Side-chain swaps in an antibody Fv against a LytR/AlgR family regulator

The starting design is an antibody Fv that sits with both its heavy chain (HC) and light chain (LC) on a patch of helix, strand and loop. Its target is a LytR/AlgR family response regulator transcription factor from Tellurirhabdus bombi, possibly just one domain of it.

Target sequence: MKKDILVYLTGEGNYTWLHYLDGNKHLTAQTLKFLQTLLPNYIRIHKSILVNPACIRMIRAFPDSLSGAVVLHDGTELPVSRRRWASMRGQLMRTHYSMKPAYS

Starting design: VH: QVQLVESGGGVVQPGRSLRLSCAASGFTLNSYHMHWVRQTTGKGLEWVAIIVKYSSSTYYADSVKGRLTISRDNSKNTLYLQMNSLRVEDTALYYCARDLVDDYGLPVALDIWGQGTMVTVSS VL: DIQMTQSPSTLSASVGDRVTITCRASQSIGDFLAWYQQKPGKAPNLLIYKASNLESGVPSRFSGSGSGTEFTLTISSLQPDDFATYYCQQNAAFLTFGQGTRVEIK

Every structure here is predicted, and every effect comes from comparing computed interfaces rather than from measurement. Numbering runs sequentially along each chain. Binder residues carry HC or LC, and unprefixed residues are the target's.

On the target helix, HC H33, HC V52 and HC P107 gather around L38, while LC F94 lies against K33, F34 and T37. HC Y59 hydrogen-bonds to K33, and HC S57 to the T37 backbone. CDR-H3 also reaches a strand, where HC Y104 meets H26 and HC L106 meets T28. In the loop between strand and helix, LC F32 covers A29 and Q30, the backbones of HC P107 and LC N91 bond to Q30, and LC A92 pairs backbone to backbone with T31. Each candidate is made from the best design so far, the incumbent, and compared with it.

1. HC L106N, LC I29L and LC A92F together are disfavored by the calculation. The first swap puts a polar amide where leucine rested on T28, the second alters a residue grazing A29, and the third adds a ring at the backbone link to T31. No reliable pose emerges, so lost packing and crowding are only possibilities.

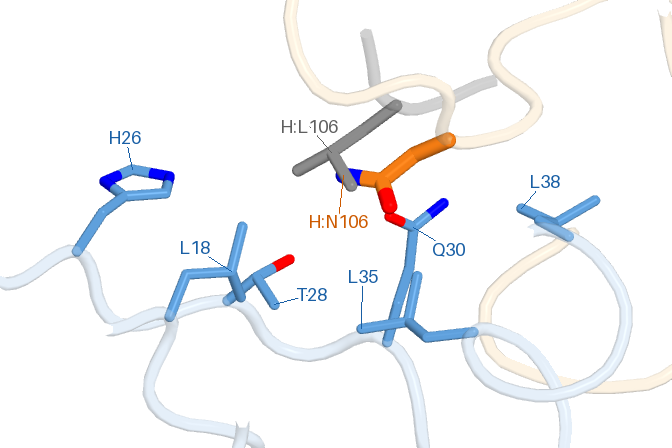
HC L106N overlaid on the incumbent's pose, with the old side chain gray, the new one orange, and target residues including L18, T28 and L35 blue. Only one of the repeated predictions is pictured each time, with dashes for its possible hydrogen bonds; the text counts only contacts that most of the models share.

2. LC F32Y, LC A92P and LC F94L are predicted to destabilize the complex greatly. The original residues span the target from A29 to T37, and the candidate cannot be placed with confidence. Proline removes a backbone NH and restricts CDR-L3 where it meets T31, and leucine offers the helix less surface than phenylalanine, but the effects cannot be separated here.

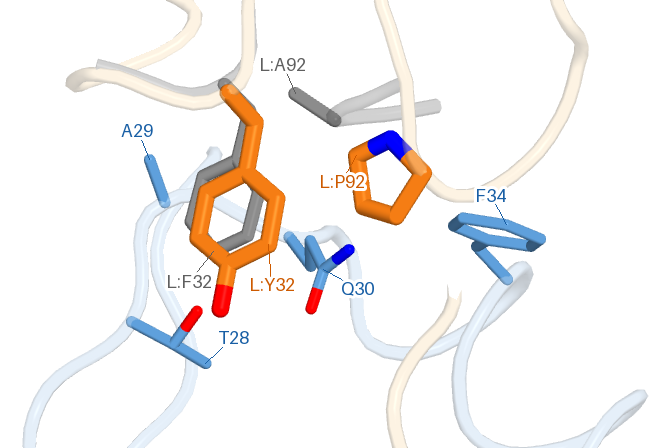
LC A92P and LC F32Y overlaid on the incumbent's pose, beside target T28, A29, Q30 and F34.

3. With LC G30W, the Fv is expected to be a much weaker binder. This CDR-L1 glycine just brushes Y15 and A29, and tryptophan leaves the pose uncertain. Probably there is no room for an indole, or the loop needs glycine's backbone freedom.

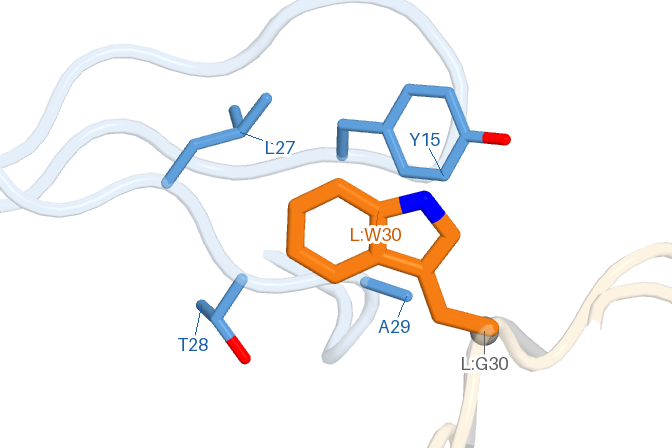
LC G30W with target Y15, L27, T28 and A29.

4. The calculation strongly disfavors the combination of HC Y104I, LC F32S and LC F94V. It strips aromatic rings from H26, from A29 and Q30, and from the helix, and no dependable pose remains. Smaller side chains plausibly leave these surfaces poorly covered, though no single swap can be blamed.

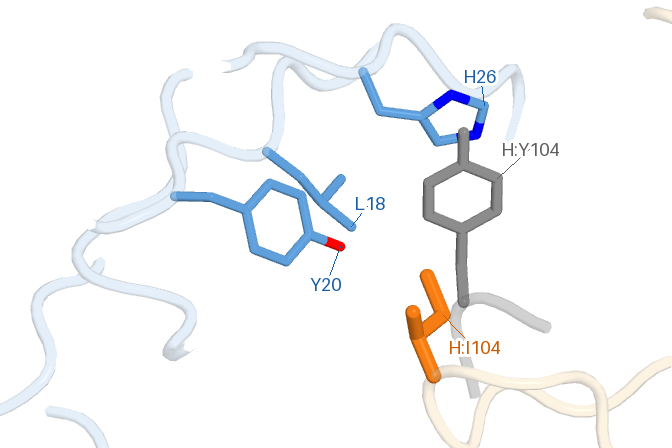
HC Y104I overlaid on the incumbent's pose, near target L18, Y20 and H26.

5. LC F32Y alone is predicted to be very harmful. Phenylalanine lies against A29 and Q30, whereas tyrosine gives no trustworthy pose. The only addition is a hydroxyl, which the rigid ring may force into a spot that cannot take it. This swap could be enough to explain candidate 2, without clearing the others made there.

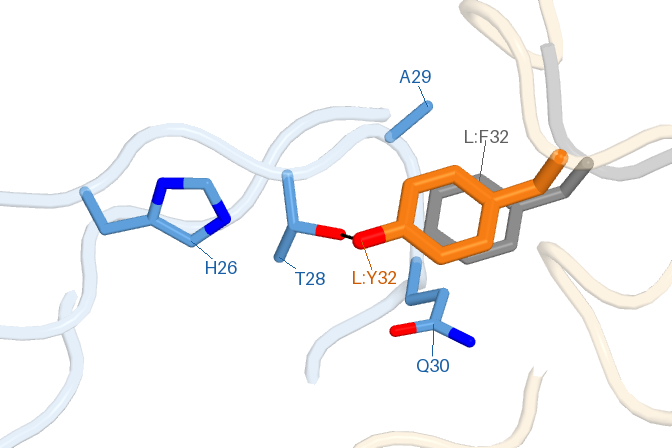
LC F32Y with target H26, T28, A29 and Q30.

6. HC N30S, HC D103Y and LC A93D are strongly favored by the calculation, and all pass into a new incumbent. Where aspartate only skimmed M1, HC Y103 lies against M1 and K2 and forms a backbone-to-backbone hydrogen bond with K2. LC D93 turns a glancing contact with T31 into packing and a hydrogen bond, as suits a carboxylate beside threonine. HC Y104 also gains K2, and HC L106 gains L35. HC position 30 has no stable contact before or after, so the other swaps are the likelier contributors, though none is isolated.

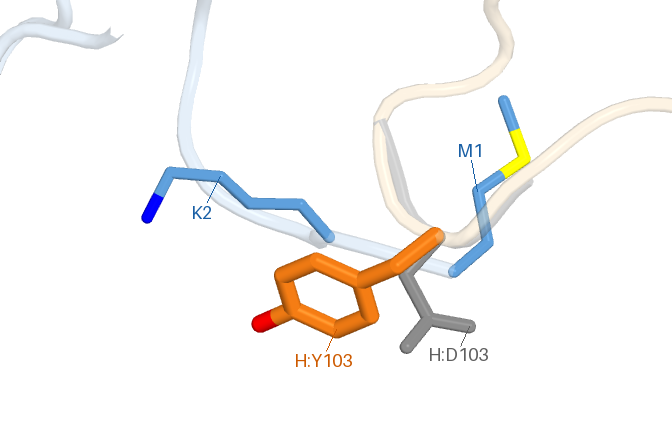
HC D103Y with target M1 and K2.

7. Combining HC Y59L, HC Y104W and LC A92V is expected to give a far weaker binder. Leucine cannot keep the side-chain hydrogen bond to K33, tryptophan enlarges a ring seated among K2, Y20 and H26, and valine adds branching at the backbone bond to T31. With no credible pose, the cause stays unresolved.

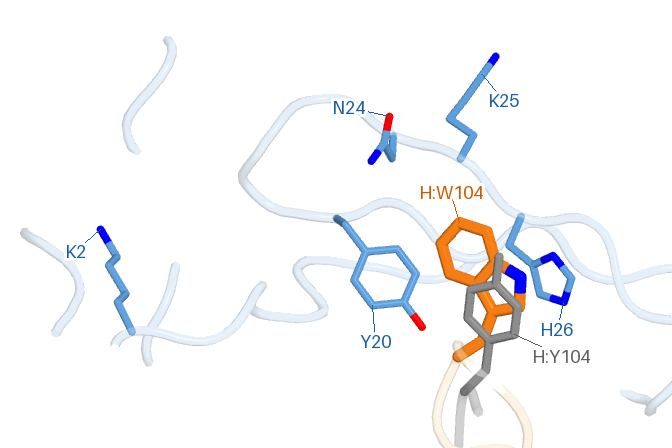
HC Y104W with target residues including K2, Y20 and H26.

8. HC A109G is predicted to stabilize the complex and is carried forward. Neither residue makes lasting contact with the target from this CDR-H3 position. Elsewhere, HC S57 recovers its bond to the T37 backbone, which the incumbent had lost, and HC L106 leaves L35. The effect looks indirect, perhaps because glycine lets the loop settle differently.

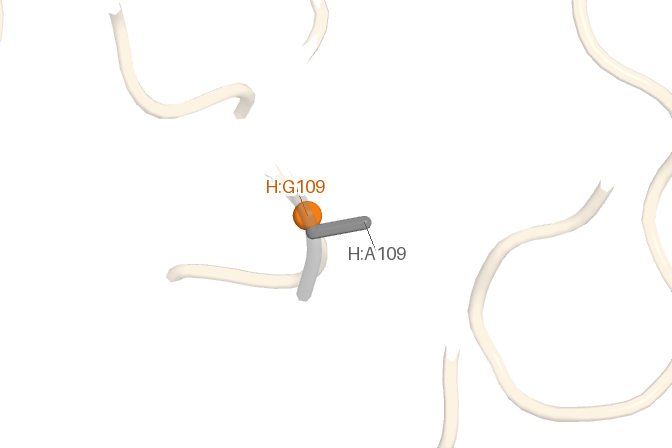
HC A109G, with no target residue near enough to draw.

9. LC F32K is predicted to be helpful and joins the incumbent. Lysine keeps the contacts with A29 and Q30 and adds a hydrogen bond to T28. Its methylenes can apparently stand in for the ring, while its flexibility may let the polar tip find a partner in a way that tyrosine's cannot.

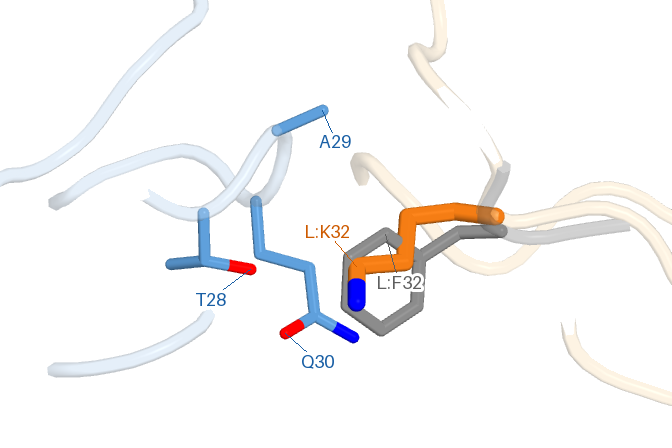
LC F32K with target T28, A29 and Q30.

10. HC Y59R is predicted to be harmless but no improvement, so the incumbent stays. The CDR-H2 tyrosine leans on K33 and hydrogen-bonds to it, while arginine instead brings a positive charge close to that lysine. This looks unfavorable, and the contacts do not explain why it is tolerated.

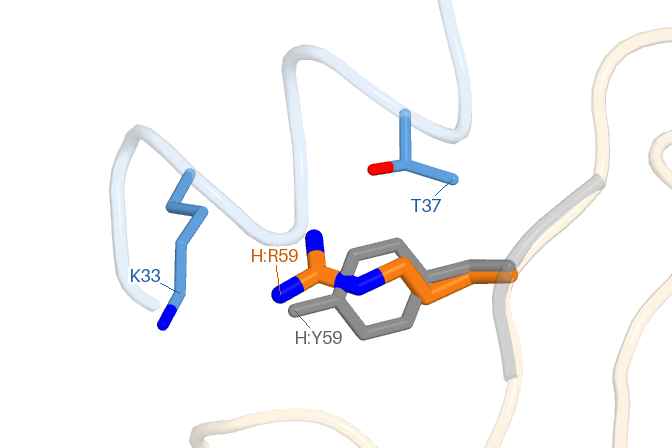
HC Y59R with target K33 and T37.

11. The calculation disfavors HC S57I. Isoleucine preserves this CDR-H2 position's contact with P40 but has no hydroxyl for the T37 backbone. The likely cost is a hydrogen bond lost with nothing in return.

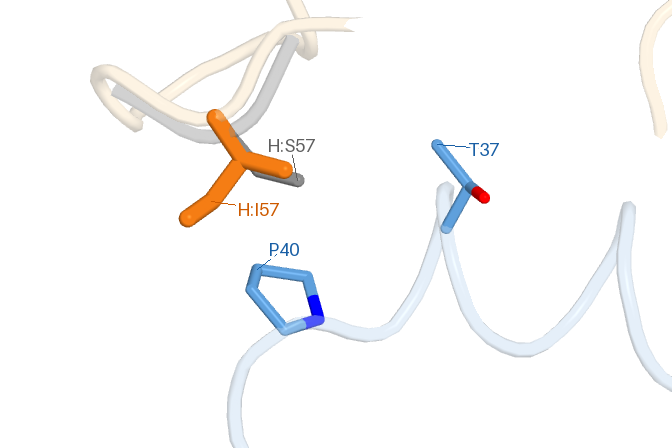
HC S57I with target T37 and P40.

12. HC L106I is predicted to destabilize the complex. Leucine rests on the strand residues L18 and T28, whereas isoleucine sits against Q30. The backbone hydrogen bonds from HC Y103 to K2 and from HC P107 to Q30 also disappear, suggesting that branching nearer the main chain disturbs the fit of CDR-H3 more widely.

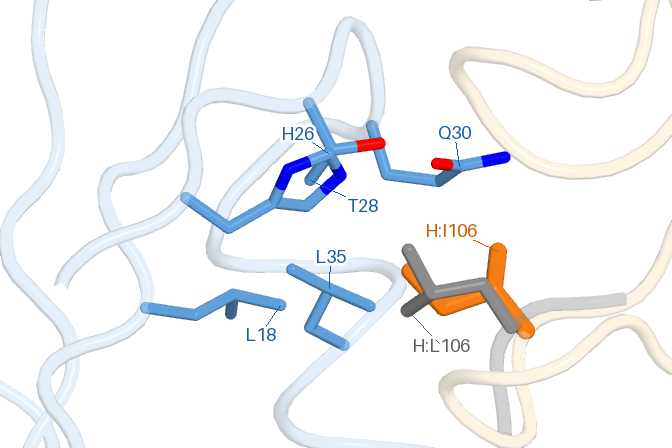
HC L106I with target L18, H26, T28, Q30 and L35.

13. HC S55Y is expected to bind about as well as the incumbent and is not kept. Serine only grazes P40 from CDR-H2, while tyrosine covers P40 and N41 and hydrogen-bonds to N41. However, HC S57 loses its bond to T37, so gain and loss may cancel.

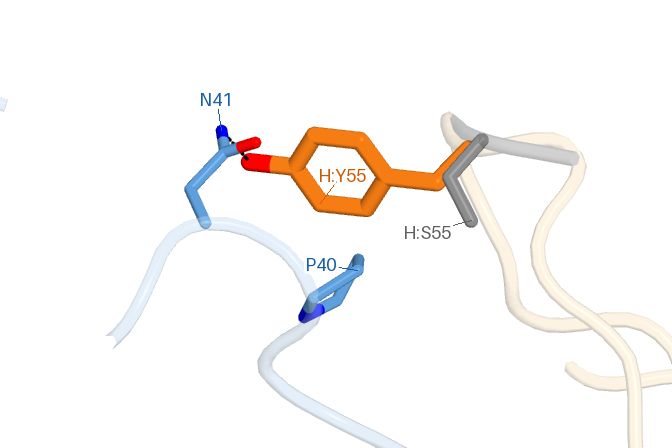
HC S55Y with target P40 and N41.

14. HC Y59H is neither favored nor disfavored by the calculation, and tyrosine stays. Histidine gives up the hydrogen bond and packing at K33, making only faint contact with K33 and T37. Taken with the arginine result, this suggests that the tyrosine's hold on K33 contributes little.

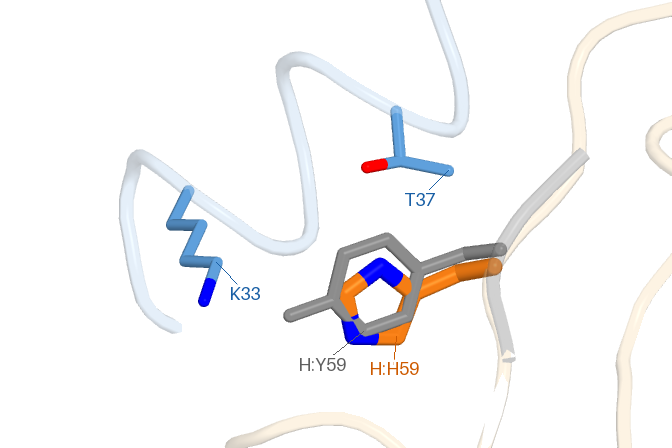
HC Y59H with target K33 and T37.

15. Together, HC Y103D, HC G105R and HC L106F are predicted to be harmful. The restored aspartate lets go of M1 and K2, arginine finds no steady partner where glycine brushed M1, and HC Y104 loses K2. HC F106 keeps L18 and trades T28 for L35, L38 and L39. That broader hydrophobic contact seems not to make up for releasing the target's N-terminus, although the swaps are not tested separately.

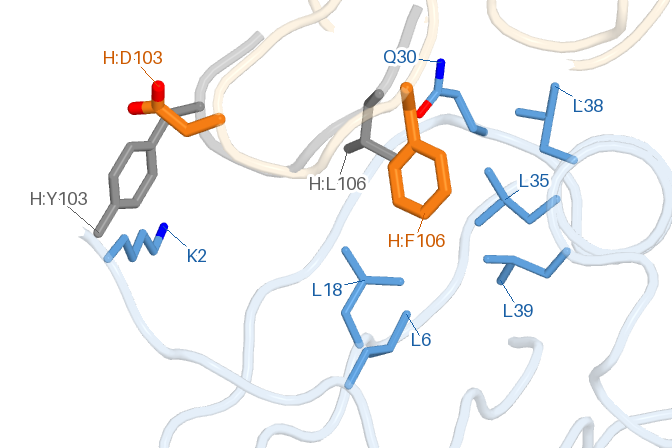
HC L106F and HC Y103D with target residues including K2, L18, L35, L38 and L39.

The best design overall is candidate 9, which carries HC N30S, HC D103Y, HC A109G, LC F32K and LC A93D. Its interface is predicted with confidence, and it is expected to be a much stronger binder than the start.

Final design: VH: QVQLVESGGGVVQPGRSLRLSCAASGFTLSSYHMHWVRQTTGKGLEWVAIIVKYSSSTYYADSVKGRLTISRDNSKNTLYLQMNSLRVEDTALYYCARDLVDYYGLPVGLDIWGQGTMVTVSS VL: DIQMTQSPSTLSASVGDRVTITCRASQSIGDKLAWYQQKPGKAPNLLIYKASNLESGVPSRFSGSGSGTEFTLTISSLQPDDFATYYCQQNADFLTFGQGTRVEIK

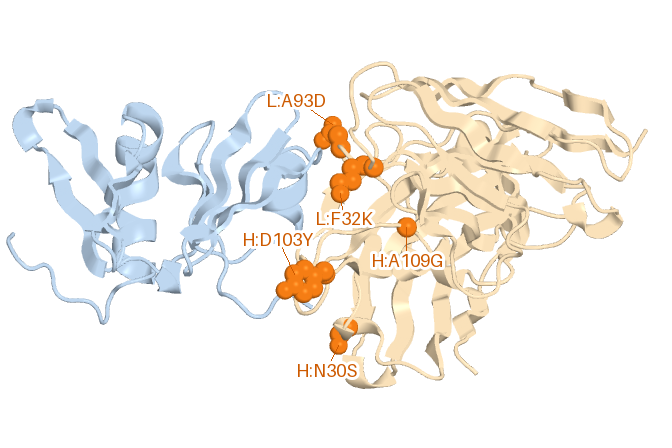
The whole final complex, with the target pale blue, the binder pale orange and the side chains that differ from the start as orange spheres.

The predictions favor a binder that covers the helix at F34, T37 and L38 with largely nonpolar surface (HC H33, HC V52, HC P107, LC F94) and meets the stretch from T28 to T31 with hydrogen bonds. Those bonds come from the binder's backbone, a flexible lysine at LC 32 and an aspartate at LC 93. The favored designs also have tyrosines at HC 103 and HC 104 against the N-terminus and neighboring strands, leucine at HC 106, a small hydroxyl side chain at HC 57 and glycine at HC 109. HC 55 accepts tyrosine and HC 59 accepts arginine or histidine, without gain. The calculations argue against tryptophan at LC 30, tyrosine at LC 32, isoleucine at HC 57 or HC 106, and removing several interface rings at once.